The binder, a nanobody, covers a largely helical surface on a DUF982 domain-containing protein from an unclassified Mesorhizobium. Two helical stretches and the loop between them present a mixture of nonpolar and polar side chains.

The target sequence: MSIMWWNGRVPVRGDRVGIIEMVGDVQKASQKLLGWNLGGPRWAQAVQACMEALEGRITPDEARDAFREAAAEQGMYLPNLAVSPQVTLQ

The starting nanobody: QVQLQESGGGLVQAGGSLRLSCAASGNISSIKPEGWYRQAPGKEREFVAGILLGSPFYADSVKGRFTISRDNAKNTVYLQMNSLKPEDTAVYYCAAYDVGRRETYWGQGTQVTVSS

Here is the predicted structure of the unmutated complex.
């Protein structure tokens, strides 16, 4: 199964303290969701969206939007870290 | 209502193997993601392995040692644990998510103890 990339990246807390992960595809999002606290309405919507995207019924970008909401619900989303690399280089 | 029954835990020496089973029963028609989680004393519960639409996902700490699989005819999820280490010692919980009911079901857990 090919990687289902979405537009942009969703910055979330990584599995280790101080690690930030820039999630850019449905498969990585599915892995992150399964590793978080199960439950909550946004988590449930994101799991459903990732499954539907993997089946080709919705776009990866739709799953991205649901994943971001789940990340926020779990306290994992880092909204101000989605900066352009050009801005951060100089 | 869904019931999850874990089995296969026990005491094993480091380097050994165990196979955990999680049998699901009840109204399971909309169960989709299934997985294994573990909790060591004094630690938070952590993800071990999961299946979403037949695709396996693993925590980094178990990749290459553990294999998750599903027998659809038996509605049973397995966790084959090889090359066990003392740090794998924990209560292992089976979990299943029902997308139709938006509910997570948990088993009662099975103890895995790995002696050095």
């Amino acid at each position: 199964m090919s990687i289902m990339w979405w537009n942009g990246r969703v910055p979330v807390r990584g599995d280790r303290v101080g690690i930030i992960e820039m999630v850019g595809d449905v498969q990585k999002a599915s892995q992150k969701l399964l590793g978080w606290n199960l439950g909550g309405p946004r988590w449930a919507q994101a799991v459903q969206a990732c499954m539907e995207a993997l089946e080709g019924r919705i776009t990866p970008d739709e799953a991205r939007d649901a994943f971001r909401e789940a990340a926020a619900e779990q306290g994992m989303y880092l909204p101000n870290l989605a900066v352009s690399p050009q801005v951060t280089l100089q | 209502q869904v019931q999850l029954q874990e089995s296969g835990g026990g005491l094993v020496q480091a380097g050994g193997s165990l196979r955990l089973s999680c049998a699901a029963s009840g109204n399971i028609s909309s169960i989709k993601p299934e997985g294994w989680y573990r909790q060591a004393p004094g630690k938070e519960r952590e993800f071990v392995a999961g299946i979403l639409l037949g695709s396996p996902f693993y925590a980094d700490s178990v990749k290459g040692r553990f294999t998750i699989s599903r027998d659809n005819a038996k509605n049973t999820v397995y966790l084959q644990m090889n090359s066990l280490k003392p740090e794998d010692t924990a209560v292992y919980y089976c979990a299943a998510y029902d997308v139709g009911r938006r509910e997570t079901y948990w088993g009662q857990g099975t103890q895995v103890t790995v002696s050095s």

Numbering runs sequentially along each chain, without an antibody scheme. Every structure and effect described here is computed, and none has been confirmed by experiment.

At the outset, the binder's framework Tyr37 and Phe47 lie against target Leu34, with Tyr37 hydrogen bonding to its backbone. Lys32 and Pro33 of CDR1, Leu52, Leu53 and Phe57 of CDR2, and Tyr97 and Thr104 of CDR3 complete the interface. Each variant is built on and compared with the parent sequence, the best design up to that point.

## Phenylalanine at 52

With phenylalanine in place of the binder's Leu52, predicted affinity decreases. In the parent sequence this CDR2 leucine rests on target Met51, but the variant cannot be placed with confidence. Both side chains are hydrophobic, so the size or flat shape of the ring is the likelier problem.

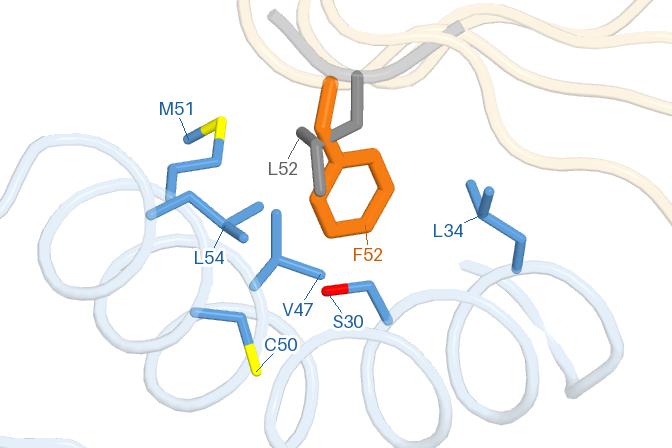
Phenylalanine (orange) in place of Leu52 (gray), with target residues in blue, including Leu34, Val47 and Met51. The close-ups each come from a single predicted structure, whose polar contacts are dashed; the text follows the consensus of the predictions, so the two can differ.

## Valine at 52

Valine in place of Leu52 comes out far behind in the prediction, with no reliable binding mode. Being a carbon shorter, valine may fail to fill the space beside target Met51. Taken with the phenylalanine result, this suggests a narrow tolerance for size.

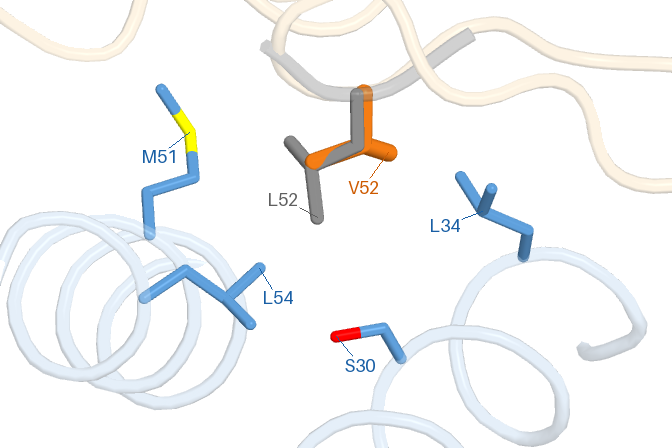
Valine in place of Leu52, with target Ser30, Leu34, Met51 and Leu54.

## Positions 52 and 57

Alanine in place of Leu52, together with tyrosine in place of Phe57, sharply decreases predicted affinity. The parent's leucine meets target Met51, and its phenylalanine spans target Gln27, Ser30, Gln31 and Leu34. The variant's placement is uncertain. Shortening residue 52 is a plausible cause, given the valine result, but the tyrosine may contribute.

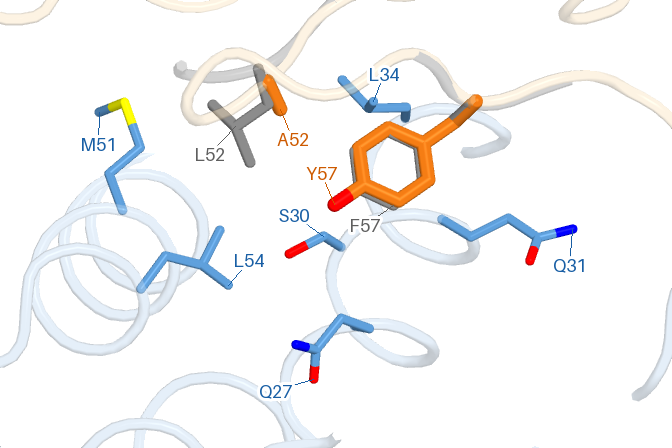
Alanine in place of Leu52 and tyrosine in place of Phe57, laid onto the parent's pose near target Gln27, Leu34 and Met51.

## Threonine at 99

Threonine in place of Val99 leaves predicted affinity essentially unchanged. This CDR3 valine has no consistent partner on the target, whereas the similarly shaped threonine touches target Met51. The added contact brings no evident gain, and the parent sequence stays.

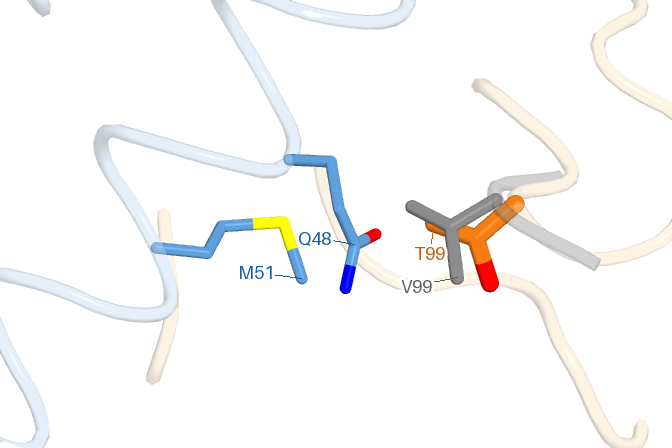
Threonine in place of Val99, with target Gln48 and Met51.

## Isoleucine at 57

A variant with isoleucine in place of Phe57 comes out about level with the parent sequence. Isoleucine keeps the contacts with target Ser30 and Gln31 but gives up Gln27 and Leu34. The ring's longer reach appears dispensable here.

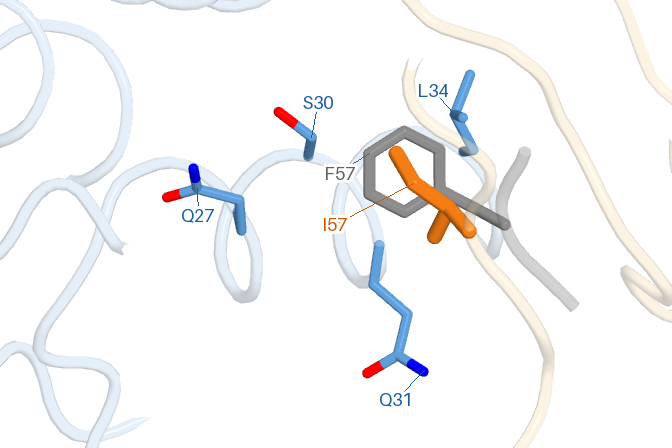
Isoleucine in place of Phe57, with target Gln27, Ser30, Gln31 and Leu34.

## Valine at 57

Predicted affinity also holds steady with valine in place of Phe57. Like isoleucine, it reaches only target Ser30 and Gln31. Position 57 seems much more forgiving of a smaller side chain than position 52, though with nothing gained the phenylalanine is kept.

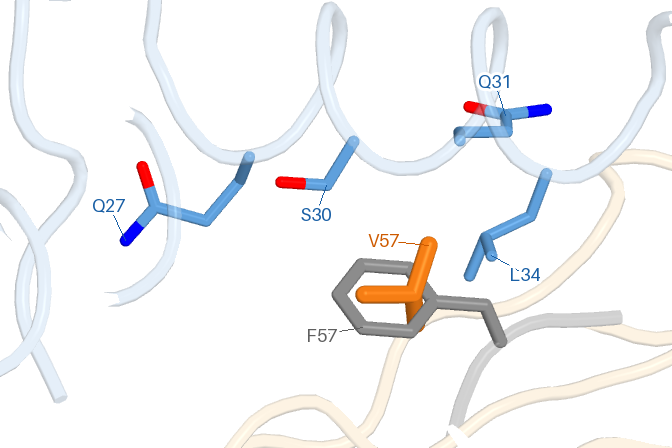
Valine in place of Phe57, beside target Gln27, Ser30, Gln31 and Leu34.

## Positions 97 and 99

Threonine in place of Tyr97 and glycine in place of Val99 put the variant far behind in the prediction. The parent's tyrosine lies against target Trp43 and Ala44, while the valine makes no lasting contact. No convincing complex emerges. Losing the ring could strip away nonpolar packing, and glycine could loosen CDR3, but the two effects cannot be separated.

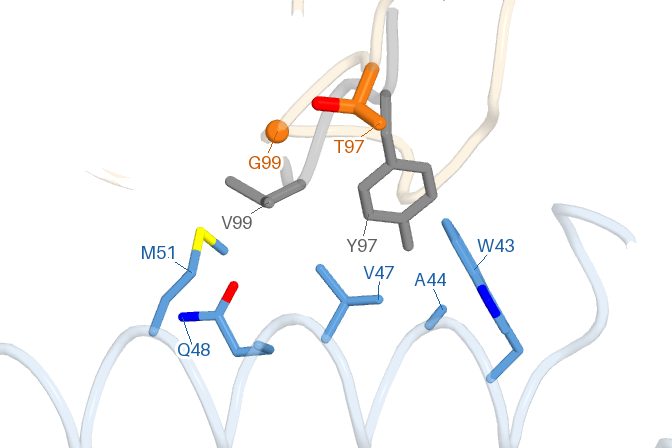
Threonine in place of Tyr97 and glycine in place of Val99, overlaid on the parent's pose with target Trp43, Ala44 and Val47.

## Glutamine at 58

Glutamine in place of Tyr58 makes no appreciable difference to predicted affinity. The CDR2 tyrosine only grazes target Gln31, and the variant forms a backbone hydrogen bond to that residue. A main-chain bond needs no particular side chain, which may explain the indifference. Tyrosine stays.

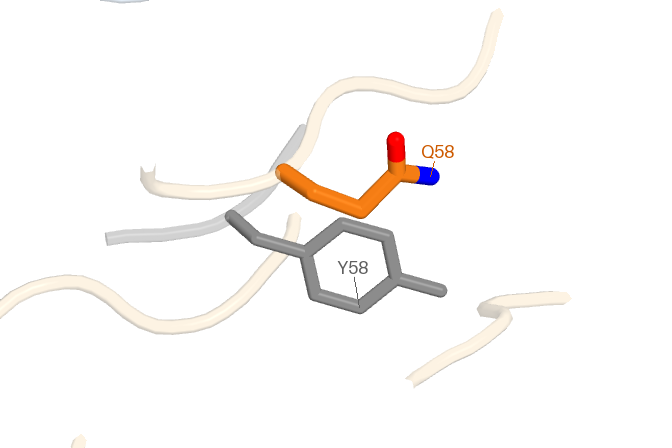
Glutamine in place of Tyr58, with no target residue close enough to be drawn.

## Positions 52, 53 and 99

With alanine in place of Leu52, valine in place of Leu53 and histidine in place of Val99, predicted affinity decreases steeply. Both parent leucines touch target Met51, and Leu53 also reaches target Glu55. The variant has no dependable pose. Trimming both probably uncovers the methionine, although the histidine's part is unknown.

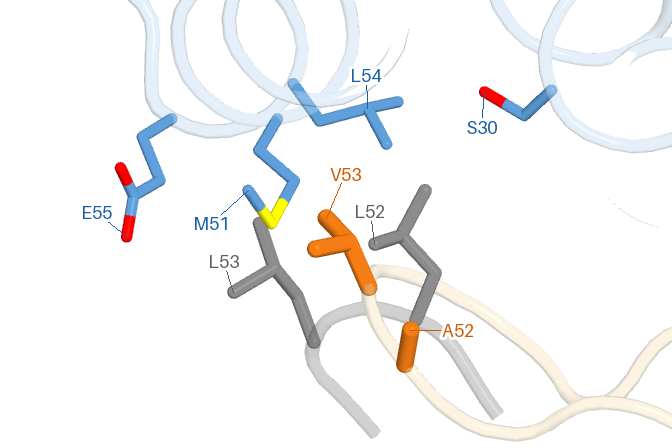
Alanine in place of Leu52 and valine in place of Leu53, laid onto the parent's pose near target Met51, Leu54 and Glu55.

## Positions 52, 57 and 104

Tyrosine in place of both Leu52 and Phe57, with isoleucine in place of Thr104, comes out behind in the prediction. The original residues meet target Met51, the helix around Ser30, and Leu38 respectively, and the new contacts cannot be assigned reliably. The result echoes the earlier aromatic ring at 52 without isolating it as the cause.

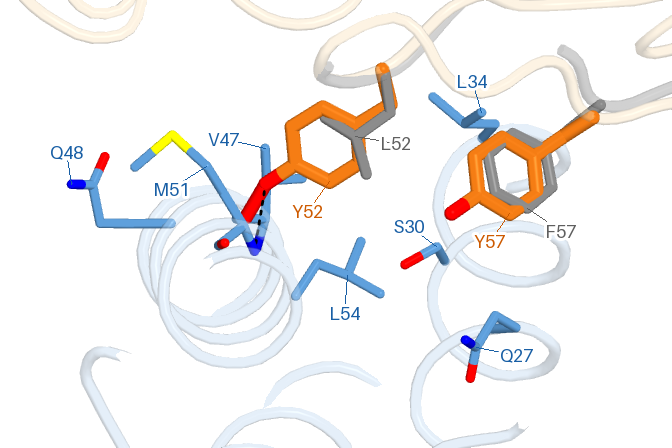
Tyrosines in place of Leu52 and Phe57, with target Gln27, Ser30, Leu34 and Met51.

## Aspartate at 32

Aspartate in place of Lys32 increases predicted affinity, and this variant becomes the parent sequence. Either side chain at this CDR1 position touches target Met51. Elsewhere, the binder's Pro33 picks up target Leu34 and its Tyr97 loses target Ala44. The shorter side chain or reversed charge may let the loop settle differently, but no salt bridge appears, and the contacts do not really explain the gain.

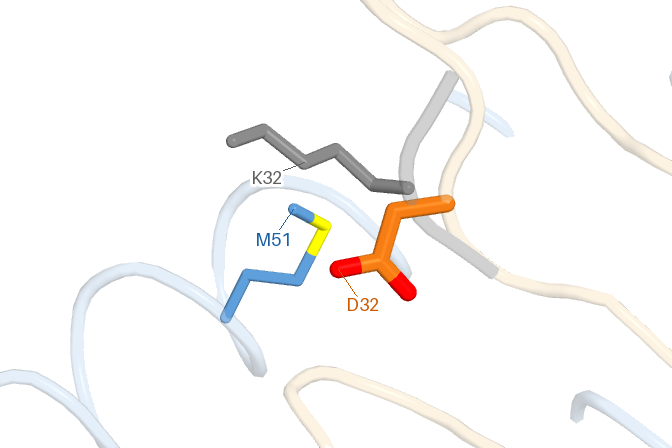
Aspartate in place of Lys32, next to target Met51.

## Positions 57, 102 and 104

Predicted affinity decreases with isoleucine in place of Phe57, phenylalanine in place of Arg102 and tyrosine in place of Thr104. In the parent, Arg102 has no regular partner and Thr104 meets target Leu38. The variant's position is unresolved. Since isoleucine at 57 was tolerated alone in the earlier background, suspicion falls on the new CDR3 rings.

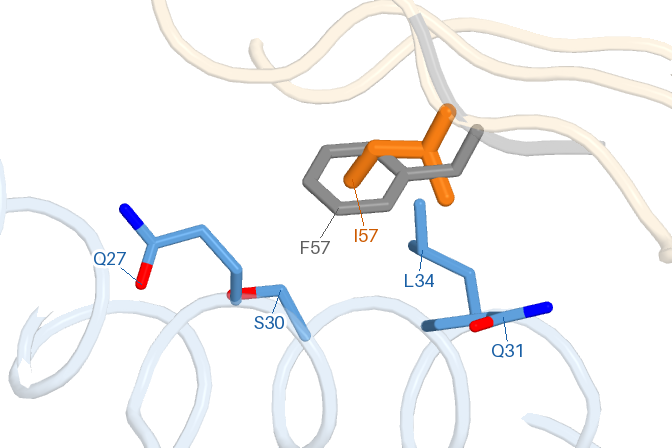
Isoleucine in place of Phe57, shown with target Gln27, Ser30, Gln31 and Leu34.

## Positions 32, 50 and 99

A variant carrying glutamate in place of Asp32, glutamine in place of Gly50 and threonine in place of Val99 falls far behind in the prediction. The parent's Asp32 touches target Met51, while Gly50 and Val99 just brush target Leu34 and Gln48. The variant finds no trustworthy pose. Threonine was harmless alone, so crowding at 50 or the longer acid at 32 is more likely responsible.

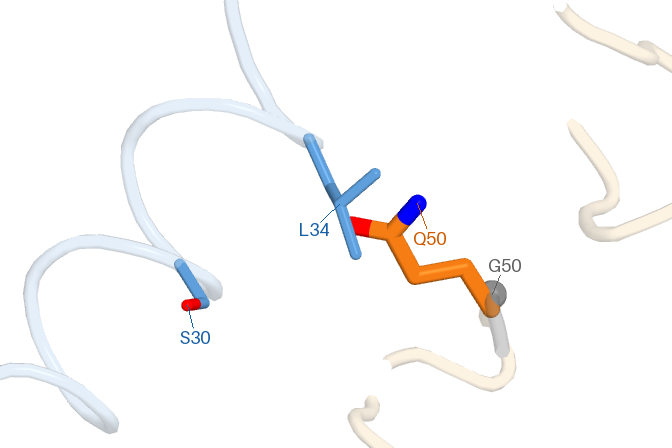
Glutamine in place of Gly50, superimposed on the parent's pose with target Ser30 and Leu34.

## Methionine at 50

Methionine in place of Gly50, on its own, greatly decreases predicted affinity and leaves the docking uncertain. The light contact between this CDR2 glycine and target Leu34 might look like a gap worth filling. More probably, the absence of a side chain is what lets the target helix come so close.

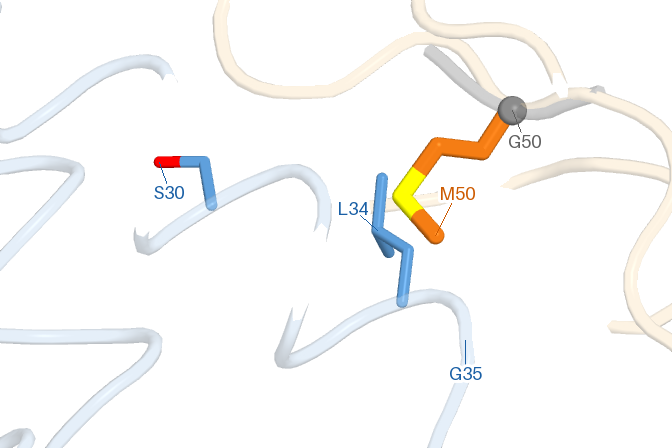
Methionine in place of Gly50, laid onto the parent's pose near target Ser30, Leu34 and Gly35.

## Positions 50, 53 and 57

Leucine in place of both Gly50 and Phe57, with tryptophan in place of Leu53, comes out far behind in the prediction. In the parent, Leu53 lies along target Met51, Leu54 and Glu55, and the other two residues border target Leu34. The variant cannot be docked convincingly. Bulk at 50 could suffice to explain this, so little can be concluded about the tryptophan.

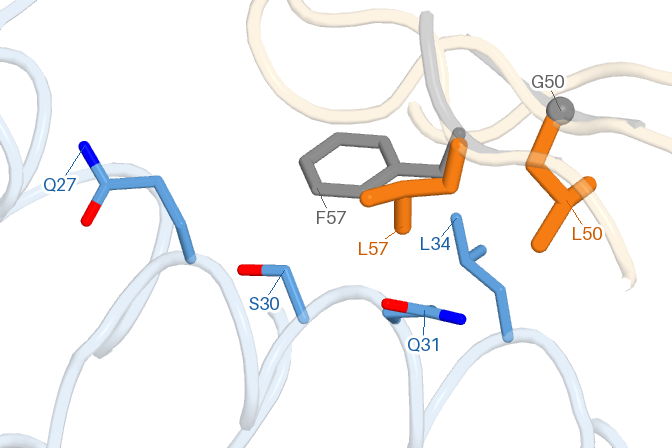
Leucines in place of Gly50 and Phe57, overlaid on the parent's pose with target Gln27, Ser30, Gln31 and Leu34.

## Tyrosine at 55

With tyrosine in place of Ser55, the variant comes out ahead in the prediction and becomes the parent sequence. The CDR2 serine makes no persistent contact, whereas the ring reaches target Met1 and Leu54. Covering these nonpolar side chains plausibly accounts for the gain, even though the binder's Lys63 now sits near the like-charged target Lys28.

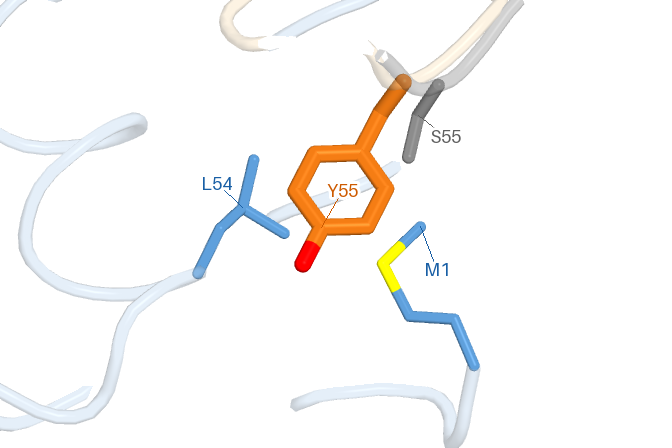
Tyrosine in place of Ser55, with target Met1 and Leu54.

## Positions 52 and 104

Isoleucine in place of Leu52 and valine in place of Thr104 together increase predicted affinity, and both are carried forward. Isoleucine keeps target Met51 and adds Ser30 and Leu34, while valine retains the contact with target Leu38. The binder's Pro33 and Tyr97 regain target Val47 and Ala44 respectively, and its Tyr55 slips off target Leu54.

Isoleucine offers leucine's volume in a different shape, and valine trades a hydroxyl for a methyl beside a nonpolar partner. Either could help, and neither is tested alone.

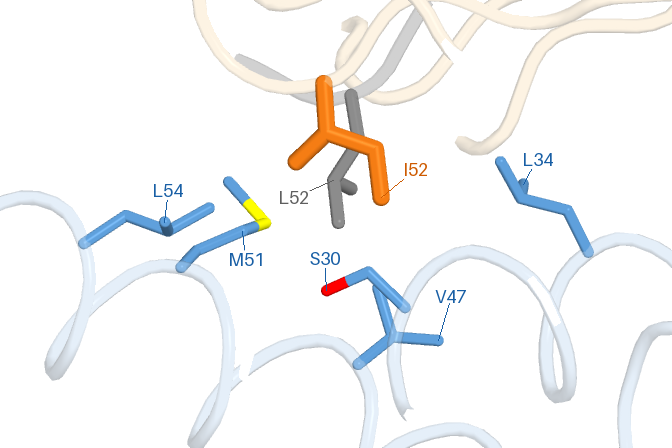
Isoleucine in place of Leu52, with target Ser30, Leu34, Val47, Met51 and Leu54.

## Aspartate at 97

Aspartate in place of Tyr97 brings a large decrease in predicted affinity. The tyrosine covers target Trp43 and Ala44, and without it no credible pose is found. A short, charged side chain is a poor match for that nonpolar patch. The earlier threonine variant also lacked the ring, consistent with a need for a broad side chain here.

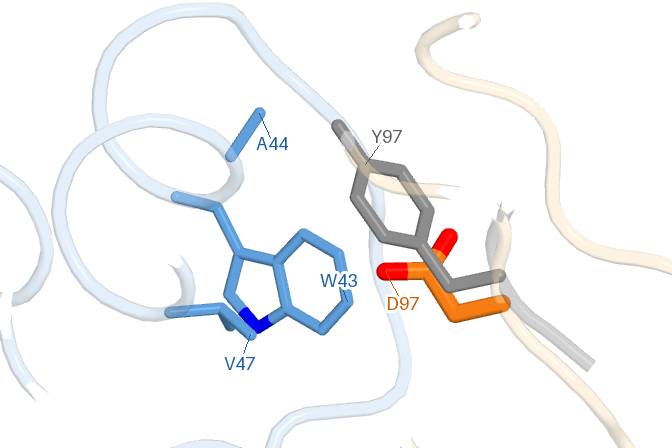
Aspartate in place of Tyr97, laid onto the parent's pose near target Trp43, Ala44 and Val47.

## Positions 33, 54 and 99

Valine in place of Pro33, serine in place of Gly54 and threonine in place of Val99 come out ahead in the prediction, and all three are kept. Valine touches target Leu34 and Val47 more lightly than proline did, position 54 still has no steady partner, and threonine meets target Met51 where valine only skimmed Gln48.

The binder's Tyr55 now returns to target Leu54, hydrogen bonding to its backbone and to target Glu55, while the binder's Phe57 and Tyr97 lose target Gln31 and Ala44 respectively. The gain may be indirect, through a reshaped CDR2, but no single substitution can be credited.

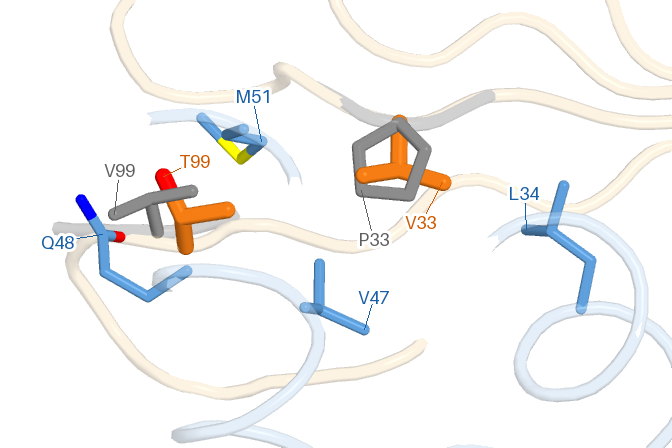
Valine in place of Pro33 and threonine in place of Val99, with target Leu34, Val47, Gln48 and Met51.

## What the target wants

This last variant is the best overall, far ahead of the starting nanobody in predicted affinity and with a confidently modelled interface.

Its sequence: QVQLQESGGGLVQAGGSLRLSCAASGNISSIDVEGWYRQAPGKEREFVAGIILSYPFYADSVKGRFTISRDNAKNTVYLQMNSLKPEDTAVYYCAAYDTGRREVYWGQGTQVTVSS

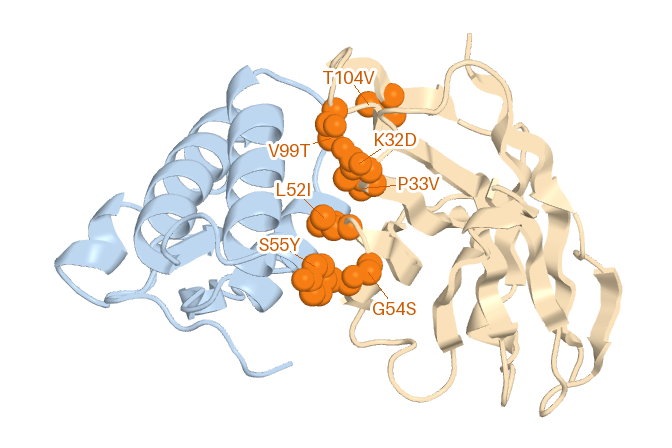
The final complex, with the target pale blue, the binder pale orange and side chains that differ from the start as orange spheres.

The predictions favor close, mostly nonpolar packing around target Leu34 and Met51. The binder's Tyr37, Phe47, Ile52 and Phe57 gather around Leu34, with Tyr37 bonding to its backbone, while Asp32, Ile52, Leu53 and Thr99 surround Met51. Binder position 52 does best with an aliphatic side chain the size of leucine or isoleucine, and position 32 prefers aspartate to lysine for reasons that remain unclear.

Toward the edges, the predictions favor tyrosine at binder position 55, whose ring covers target Met1 and Leu54 and whose hydroxyl can hydrogen bond, and tyrosine at 97 against target Trp43. The binder's Val104 and Trp106 suit the nonpolar target Leu38, and its Tyr58 backbone and Asp60 bond to target Gln31. Position 57 accepts smaller hydrophobic residues.

The changes to avoid, on these predictions, are a bulky side chain at binder position 50, a smaller or aromatic one at 52, and a short polar or charged one at 97.